Editing a nanobody against a DUF5666 protein

Our target is a DUF5666 domain-containing protein from Bacteroidota, possibly a single domain of it: MKPTCIAYTNTNEYNIQTCGFSIRPLKNKLYSDEKTILFVLAIFVSCSLMKADPAKKVNVTYQDGKLKVEALHKVRNASNHFIDQVVVKVNGKEMKTIRLDKQTSTASQLVEIELPDLKKGDQIEVVTRCNEFGKKNGKLIL

Our starting binder is this nanobody: QVQLVETGGGLVQPGGSLRLSCTASGFTFSKFIMTWYRQAPGKQRELVAVISASGKKTNYTDSVRGRFTISRDNTKNMVYLQMNSLKPEDTAVYYCNVEDSDSWGQGTQVTVSS

In silico complex, binder last:
């Protein structure tokens, strides 16, 4: 099995895969010396998984001219690990980008955005991003 | 207020290596994702590599995966790009950026001559 460390060029999500490969002895001429086996095992171990950390869910509501965004995102240190960007799209058009330098709590990022001119039928998409990679969207149709 | 200074470019033969450095100031470096871009003459600026705020996670465009390594030192406010097995198509001006900033440095020229 050939190791694959998948990365996205135009997204902020990626899948972490074990970078390993199948080790099979050659038929009757086993390549079994101790250093070769350790080298192959070291390659397998050194291909560590890398994992995005998006919000688990993004809840979006609209009340009193304000868009309320709750990104469920459990972290150990809200000052250094957080949802750092919230992008609001209305009908496919990017309207606002909110940059953040900490998380509201260790459980979630909470953001209120004043958008008083939204009307019935508007399609709202909110894209959140973690500073340790990972995007998650939430949607709302008014 | 954001200032980014790229260094380490040069002329190198195919198969060679270079290490680019970027010094960043004007923001709390350790909190933000950092990115390397490149721009060849007559082409649009393109993403090359990205590194998470902690430095634990990285991402690459397909054309450089396995040859380039992005890293950062949050105590020095520096981001790096180790470029190995260089090809003529890697010839470009290389830029670092704090994600989606409109502030750009002068860049550093990398030229890979056949």
């Amino acid at each position: 099995m050939k190791p694959t460390c998948i990365a996205y060029t135009n997204t902020n999500e990626y899948n972490i895969q074990t970078c390993g490969f199948s080790i099979r002895p050659l038929k009757n001429k086993l390549y079994s010396d101790e250093k070769t086996i350790l080298f192959v095992l070291a390659i397998f171990v050194s291909c560590s998984l890398m994992k995005a950390d998006p919000a688990k869910k993004v809840n979006v509501t609209y009340q009193d001219g304000k868009l309320k965004v709750e990104a469920l995102h459990k972290v150990r240190n809200a000052s250094n690990h957080f949802i750092d960007q919230v992008v609001v799209k209305v009908n496919g058009k990017e309207m606002k980008t909110i940059r953040l330098d900490k998380q509201t709590s260790t459980a979630s990022q909470l953001v209120e955005i004043e958008l008083p001119d939204l009307k019935k039928g508007d399609q709202i998409e909110v894209v959140t991003r973690c500073n340790e990679f990972g995007k998650k969207n939430g949607k709302l149709i008014l | 207020q954001v200032q980014l200074v790229e260094t380490g470019g040069g002329l190198v033969q195919p198969g060679g290596s270079l290490r680019l450095s970027c010094t960043a100031s004007g923001f709390t470096f350790s909190k933000f994702i950092m990115t390397w871009y490149r721009q060849a003459p007559g082409k649009q600026r393109e993403l090359v590599a990205v590194i998470s705020a902690s430095g634990k996670k990285t991402n690459y465009t397909d054309s450089v995966r396995g040859r380039f390594t992005i890293s950062r030192d949050n105590t020095k406010n520096m981001v790096y790009l180790q470029m190995n097995s260089l090809k003529p198509e890697d010839t470009a001006v290389y830029y670092c950026n704090v994600e989606d900033s409109d502030s750009w440095g002068q860049g550093t020229q990398v030229t890979v001559s056949s």

The site spans target strands bearing Asp84, Arg99 and Arg129, and loops bearing Phe82, Asp101, Asn131 and Glu132, with Phe133 alongside. Numbering runs sequentially along each chain, without an antibody scheme. All structures and binding changes here are computed, and none is confirmed by measurement. Each round edits the best design so far, the template.

We begin with p.Ile33Phe and p.Asn59Asp. In CDR1, Ile33 rests against the target's Arg129, Asn131 and Phe133; in CDR2, Asn59 only grazes the target. The predicted verdict is a severely impaired binder. No reliable pose emerges, so crowding by the ring is only a guess.

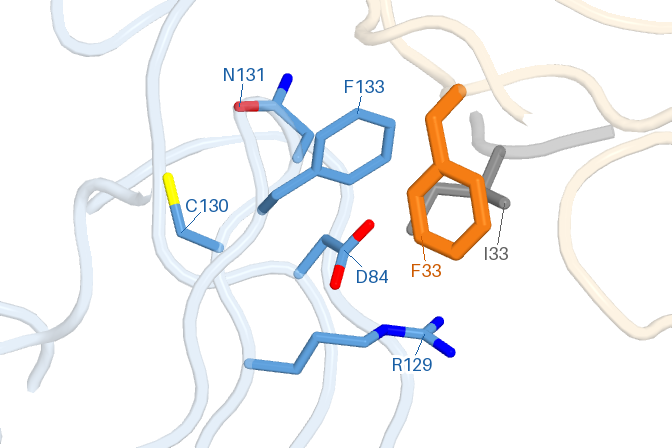
Here is p.Ile33Phe by target Arg129, Asn131 and Phe133, with old side chains gray, new ones orange and target residues blue. Here and below, any dashes link polar atoms that lie close in one sampled model; the text follows the consensus of the predictions, so the two can differ.

Next come p.Phe32Arg and p.Thr58Leu. Phe32 brushes target Leu100, and Thr58 brushes target Met50 and Phe133. The predicted call is enhanced binding, and both edits enter the template. The pose shifts: Leu58 settles against target Met50, and binder Asp100 gains a salt bridge to target Arg129. These gains may outweigh Arg32's like-charge approach to target Arg99.

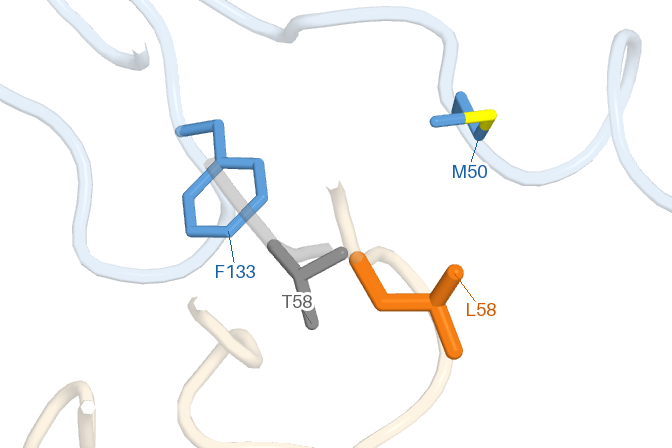
This is p.Thr58Leu with target Met50 and Phe133.

Now take p.Leu58Met, at that contact with target Met50, and p.Asn97Asp, at a CDR3 position without a steady partner. Relative to the template, they make a better predicted binder, and both stay. Met58 makes only light contact, but Asp97 pairs with target Lys2. In the shifted pose, Arg32 hydrogen-bonds to the target's Leu100 backbone, while binder Asp100 loses its bridge to Arg129. The new polar contacts may explain the gain.

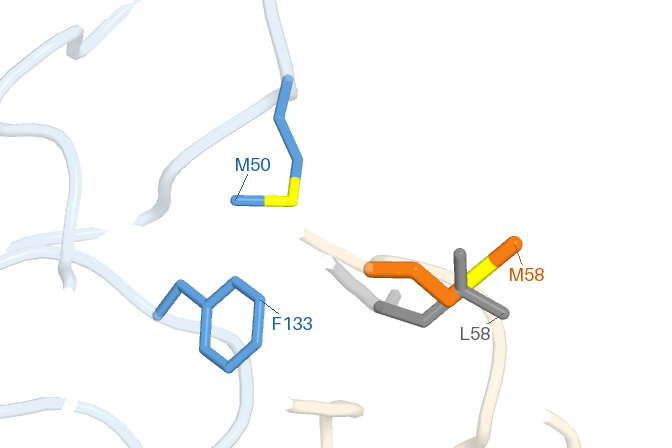
This is p.Leu58Met with target Met50 and Phe133.

With p.Val50Ile and p.Ser101Gly, we edit a contact with target Phe133 and a backbone hydrogen bond to target Lys2. Predicted binding deteriorates. Ile50 adds target Tyr14 and Gly101 bonds to target Arg24, but the binder moves. Arg32 loses its Leu100 bond and again nears target Arg99, a plausible cost.

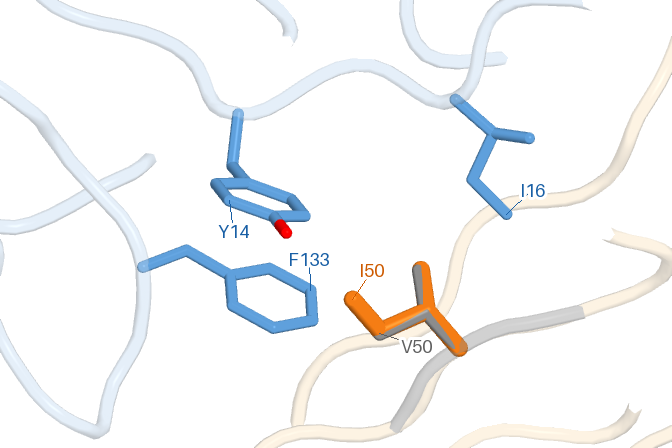
Here p.Val50Ile appears by target Tyr14 and Phe133, with the old binder laid onto the new pose.

Consider p.Ser54His and p.Glu99Trp. Ser54 hydrogen-bonds to target Glu132; Glu99 bonds to target Gln85 and Arg99 and bridges to Arg129. The modelled verdict is an impaired binder. His54 keeps the Glu132 bonds, while Trp99 merely leans on Gln85 and Arg99. Trading polar bonds for bulk may be responsible.

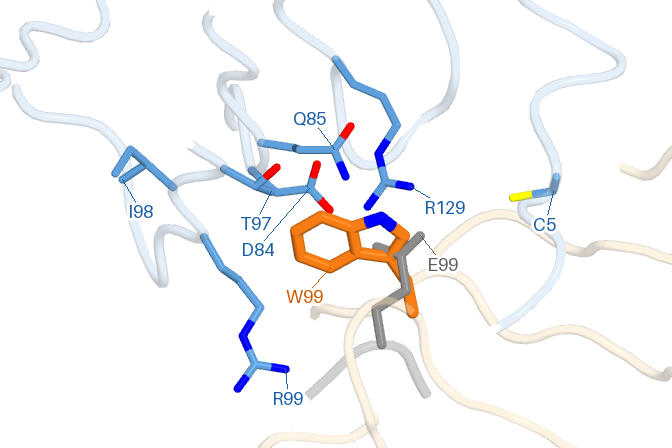
This is p.Glu99Trp with target Gln85, Arg99 and Arg129.

The next round brings p.Ile33Val, at the contact with target Arg129, Asn131 and Phe133, and p.Ser103Asp, which has no steady partner beforehand. The predicted call is reduced binding. Asp103 skims target Lys27, and Val33 no longer reaches Arg129, suggesting that isoleucine's extra carbon is useful.

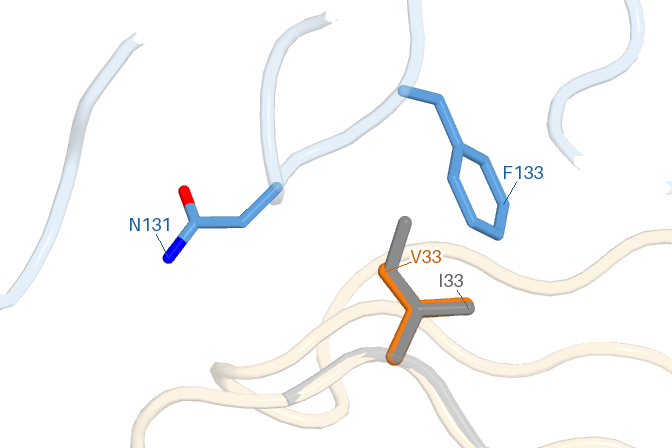
Here p.Ile33Val appears by target Asn131 and Phe133, with the old binder laid onto the new pose.

Now we combine p.Val50Met, p.Asp97Asn and p.Ser101Arg. Val50 touches target Phe133, while Asp97 and Ser101 hold target Lys2. Together they make a better predicted binder, and all three enter the template. The pose shifts, the Lys2 links vanish, Arg101 nears the like-charged target Arg99, and binder Met50 lies against Phe133. Flexible methionine may suit that ring, but the contacts don't explain the gain.

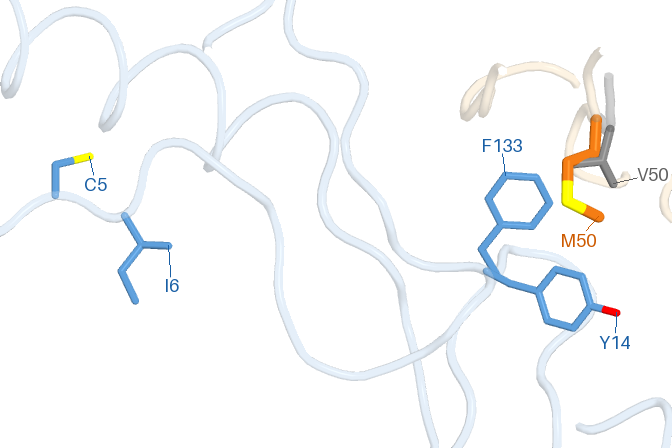
This is p.Val50Met with target Tyr14 and Phe133.

Then come p.Lys31Asn, p.Met50Trp and p.Glu99Asn. Lys31 lies on target Phe82 and bonds to the target backbone at Ser79 and Asp101. Binder Met50 meets Phe133, and Glu99 sits near the target's like-charged Asp84. Predicted binding deteriorates sharply. The shorter Asn31 loses Ser79, Trp50 still meets Phe133, and Asn99 makes only glancing contact. Lost reach or added bulk could be responsible.

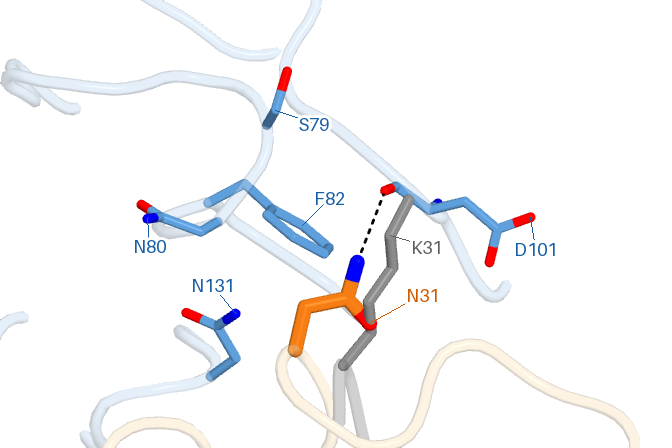
This is p.Lys31Asn with target Ser79, Phe82 and Asp101.

Both p.Arg32Lys and p.Asp100Glu preserve charge. Arg32 bonds to the target's Leu100 backbone and rests on its Asp101; binder Asp100 grazes target Arg129. The predicted verdict is an impaired binder. Lys32 only brushes Leu100, and Glu100 finds no steady partner. Arginine's broad guanidinium group probably offers something that charge alone cannot.

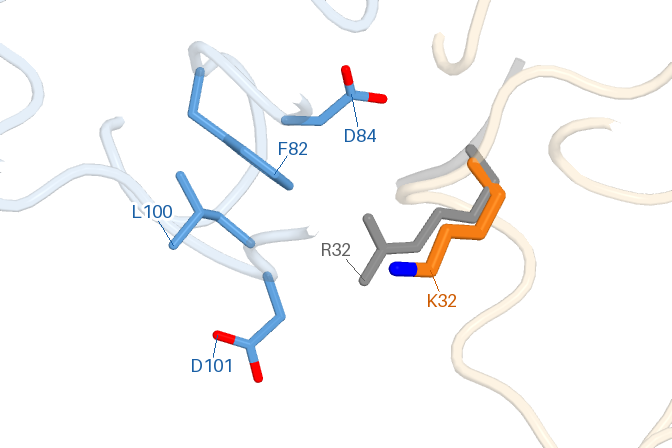
This is p.Arg32Lys with target Leu100 and Asp101.

In CDR2, p.Ser52Asp and p.Ser54Gly replace serines that hydrogen-bond to target Glu132. The predicted call is greatly reduced binding. Asp52 puts negative charge beside that glutamate, Gly54 loses contact, and binder Ala53 loses its backbone bond to it. A new salt bridge from binder Lys57 to Glu132 apparently cannot compensate.

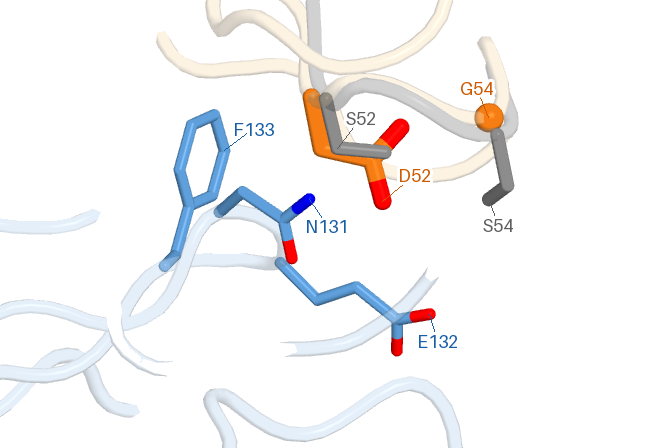
These are p.Ser52Asp and p.Ser54Gly with target Asn131, Glu132 and Phe133.

Next, p.Ser52Asp and p.Ser54Pro replace the same serines, while p.Arg101Ile removes a positive charge near target Arg99. They make a poorer predicted binder than the template. Binder Asp100 gains bonds to target Gln85 and Arg99, but Asp52 again faces Glu132. Pro54 touches that glutamate with no hydrogen to donate, so lost bonds are again the likely cost.

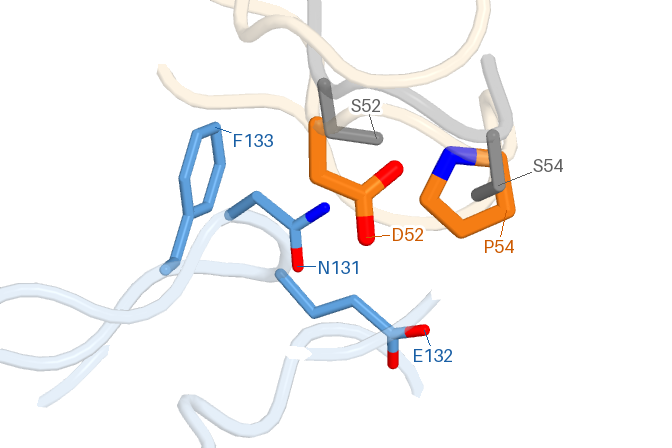
These are p.Ser52Asp and p.Ser54Pro with target Asn131, Glu132 and Phe133.

With p.Arg32Gly and p.Ser52Thr, we edit the partners of target Leu100 and Glu132. Predicted binding deteriorates steeply, and no dependable pose forms. Threonine keeps a hydroxyl but adds a branch, while glycine removes a whole side chain; either could matter.

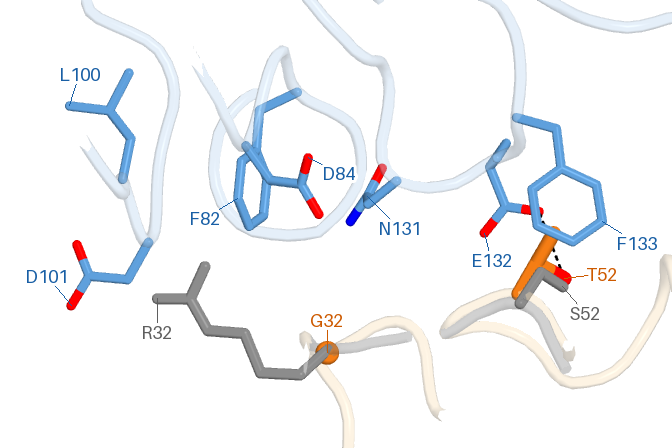
These are p.Arg32Gly and p.Ser52Thr with target Leu100, Asp101 and Glu132.

Take p.Lys31Tyr and p.Ser52Leu, where lysine lies across target Phe82 and serine bonds to target Glu132. The computed verdict is a badly impaired binder. Its placement is uncertain, though leucine cannot replace serine's hydrogen bond, and tyrosine may not reproduce lysine's backbone contacts.

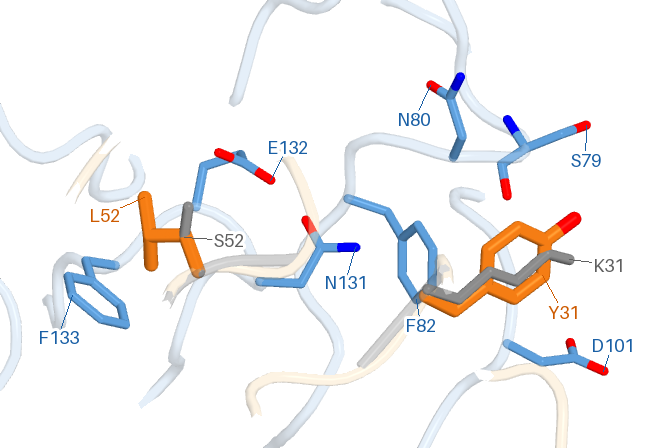
Here p.Lys31Tyr and p.Ser52Leu appear by target Phe82 and Glu132, with the variant laid onto the earlier pose.

Now consider p.Ile51Phe and p.Asn59Arg. Ile51 skims target Phe133, and Asn59 rests against it. The predicted call is much weaker binding. The pose shifts, yet both replacements touch Phe133 much as before, leaving the loss unexplained.

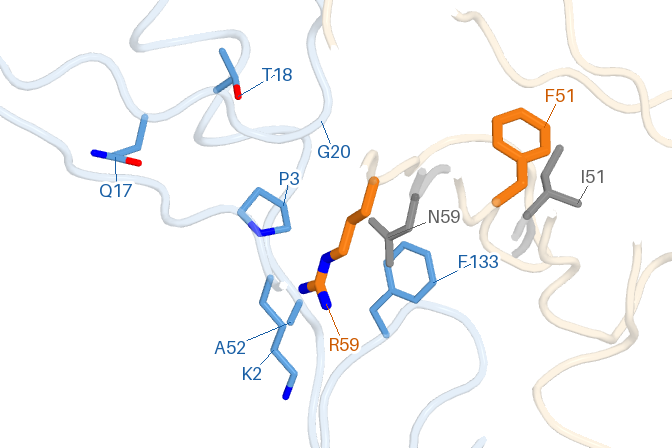
These are p.Ile51Phe and p.Asn59Arg with target Ala52 and Phe133.

With p.Ser52Tyr and p.Ser54Arg, we return to the serines holding target Glu132. These edits make a far poorer predicted binder, without a trustworthy pose. Arginine complements glutamate in principle, but the pair may be too bulky here.

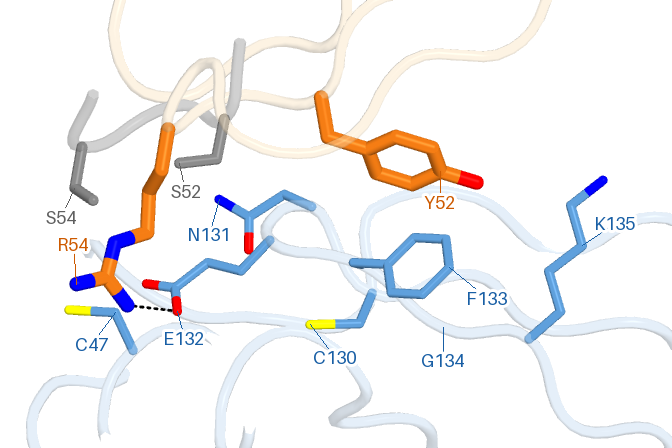
These are p.Ser52Tyr and p.Ser54Arg with target Asn131, Glu132 and Phe133.

Next are p.Ile33Leu and p.Ile51Arg. Ile33 spans target Arg129, Asn131 and Phe133, while Ile51 brushes Phe133. Predicted binding deteriorates markedly. Arg51 still makes only slight contact, and Leu33 retains just Phe133, suggesting that shape matters at 33 as well as hydrophobicity.

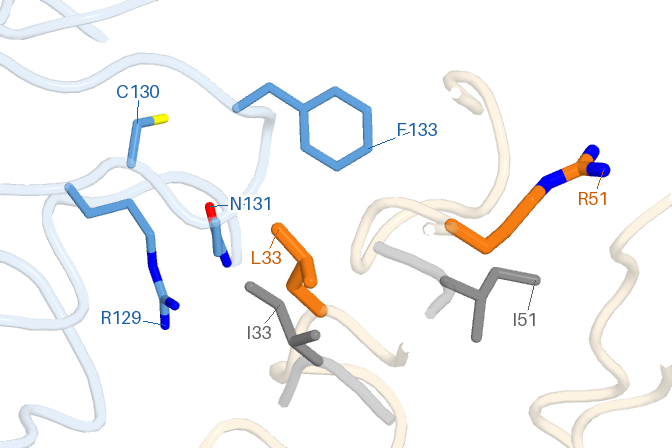
These are p.Ile33Leu and p.Ile51Arg with target Arg129, Asn131 and Phe133.

We turn to p.Ser52Val and p.Arg101Asp, at the bond to target Glu132 and the charge near target Arg99. The predicted verdict is a greatly impaired binder, with no credible pose. Although aspartate might suit Arg99, valine lacks serine's hydroxyl, a plausible cause.

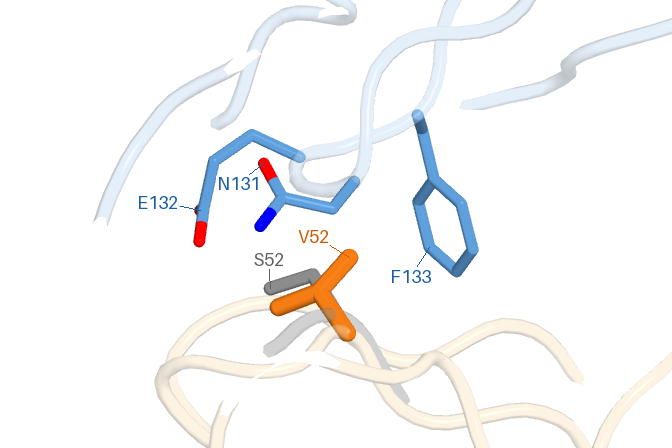
This is p.Ser52Val with target Asn131, Glu132 and Phe133.

The best design overall is therefore the round-seven template, carrying p.Phe32Arg, p.Val50Met, p.Thr58Met and p.Ser101Arg. Its interface is confidently modelled, and its predicted binding is far better than the starting binder's.

Its sequence is: QVQLVETGGGLVQPGGSLRLSCTASGFTFSKRIMTWYRQAPGKQRELVAMISASGKKMNYTDSVRGRFTISRDNTKNMVYLQMNSLKPEDTAVYYCNVEDRDSWGQGTQVTVSS

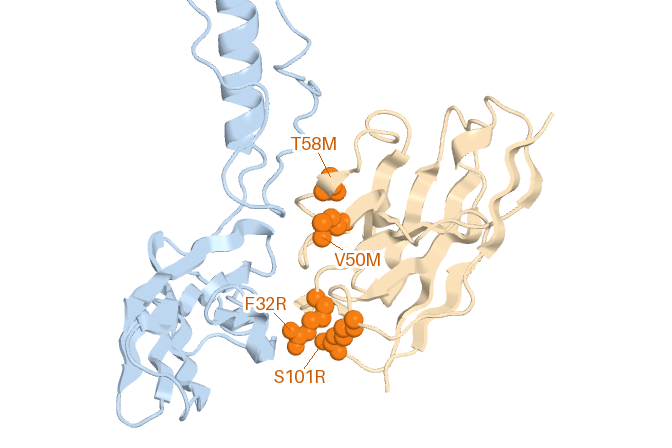
The final complex shows the target pale blue, the binder pale orange and changed side chains as orange spheres.

So what does this target want? Since edits always come in groups, each position's preference is an inference. The predictions favor small hydrogen-bonding residues around target Glu132: binder Ser52 and Ser54, supported by Ala53's backbone. Around target Phe133 they favor binder Ile33, which also reaches Arg129 and Asn131, with Met50, Lys57 and Asn59 alongside. In CDR1, they favor the long, positive Lys31 and Arg32, which reach the target's backbone around Ser79, Leu100 and Asp101. CDR3 offers less guidance, since the best design retains like-charge neighbors there.

The predictions disfavor acidic, branched or bulky replacements at binder position 52, lost hydrogen bonding at 54, larger residues at 51, and even conservative substitutes for Arg32 or Ile33.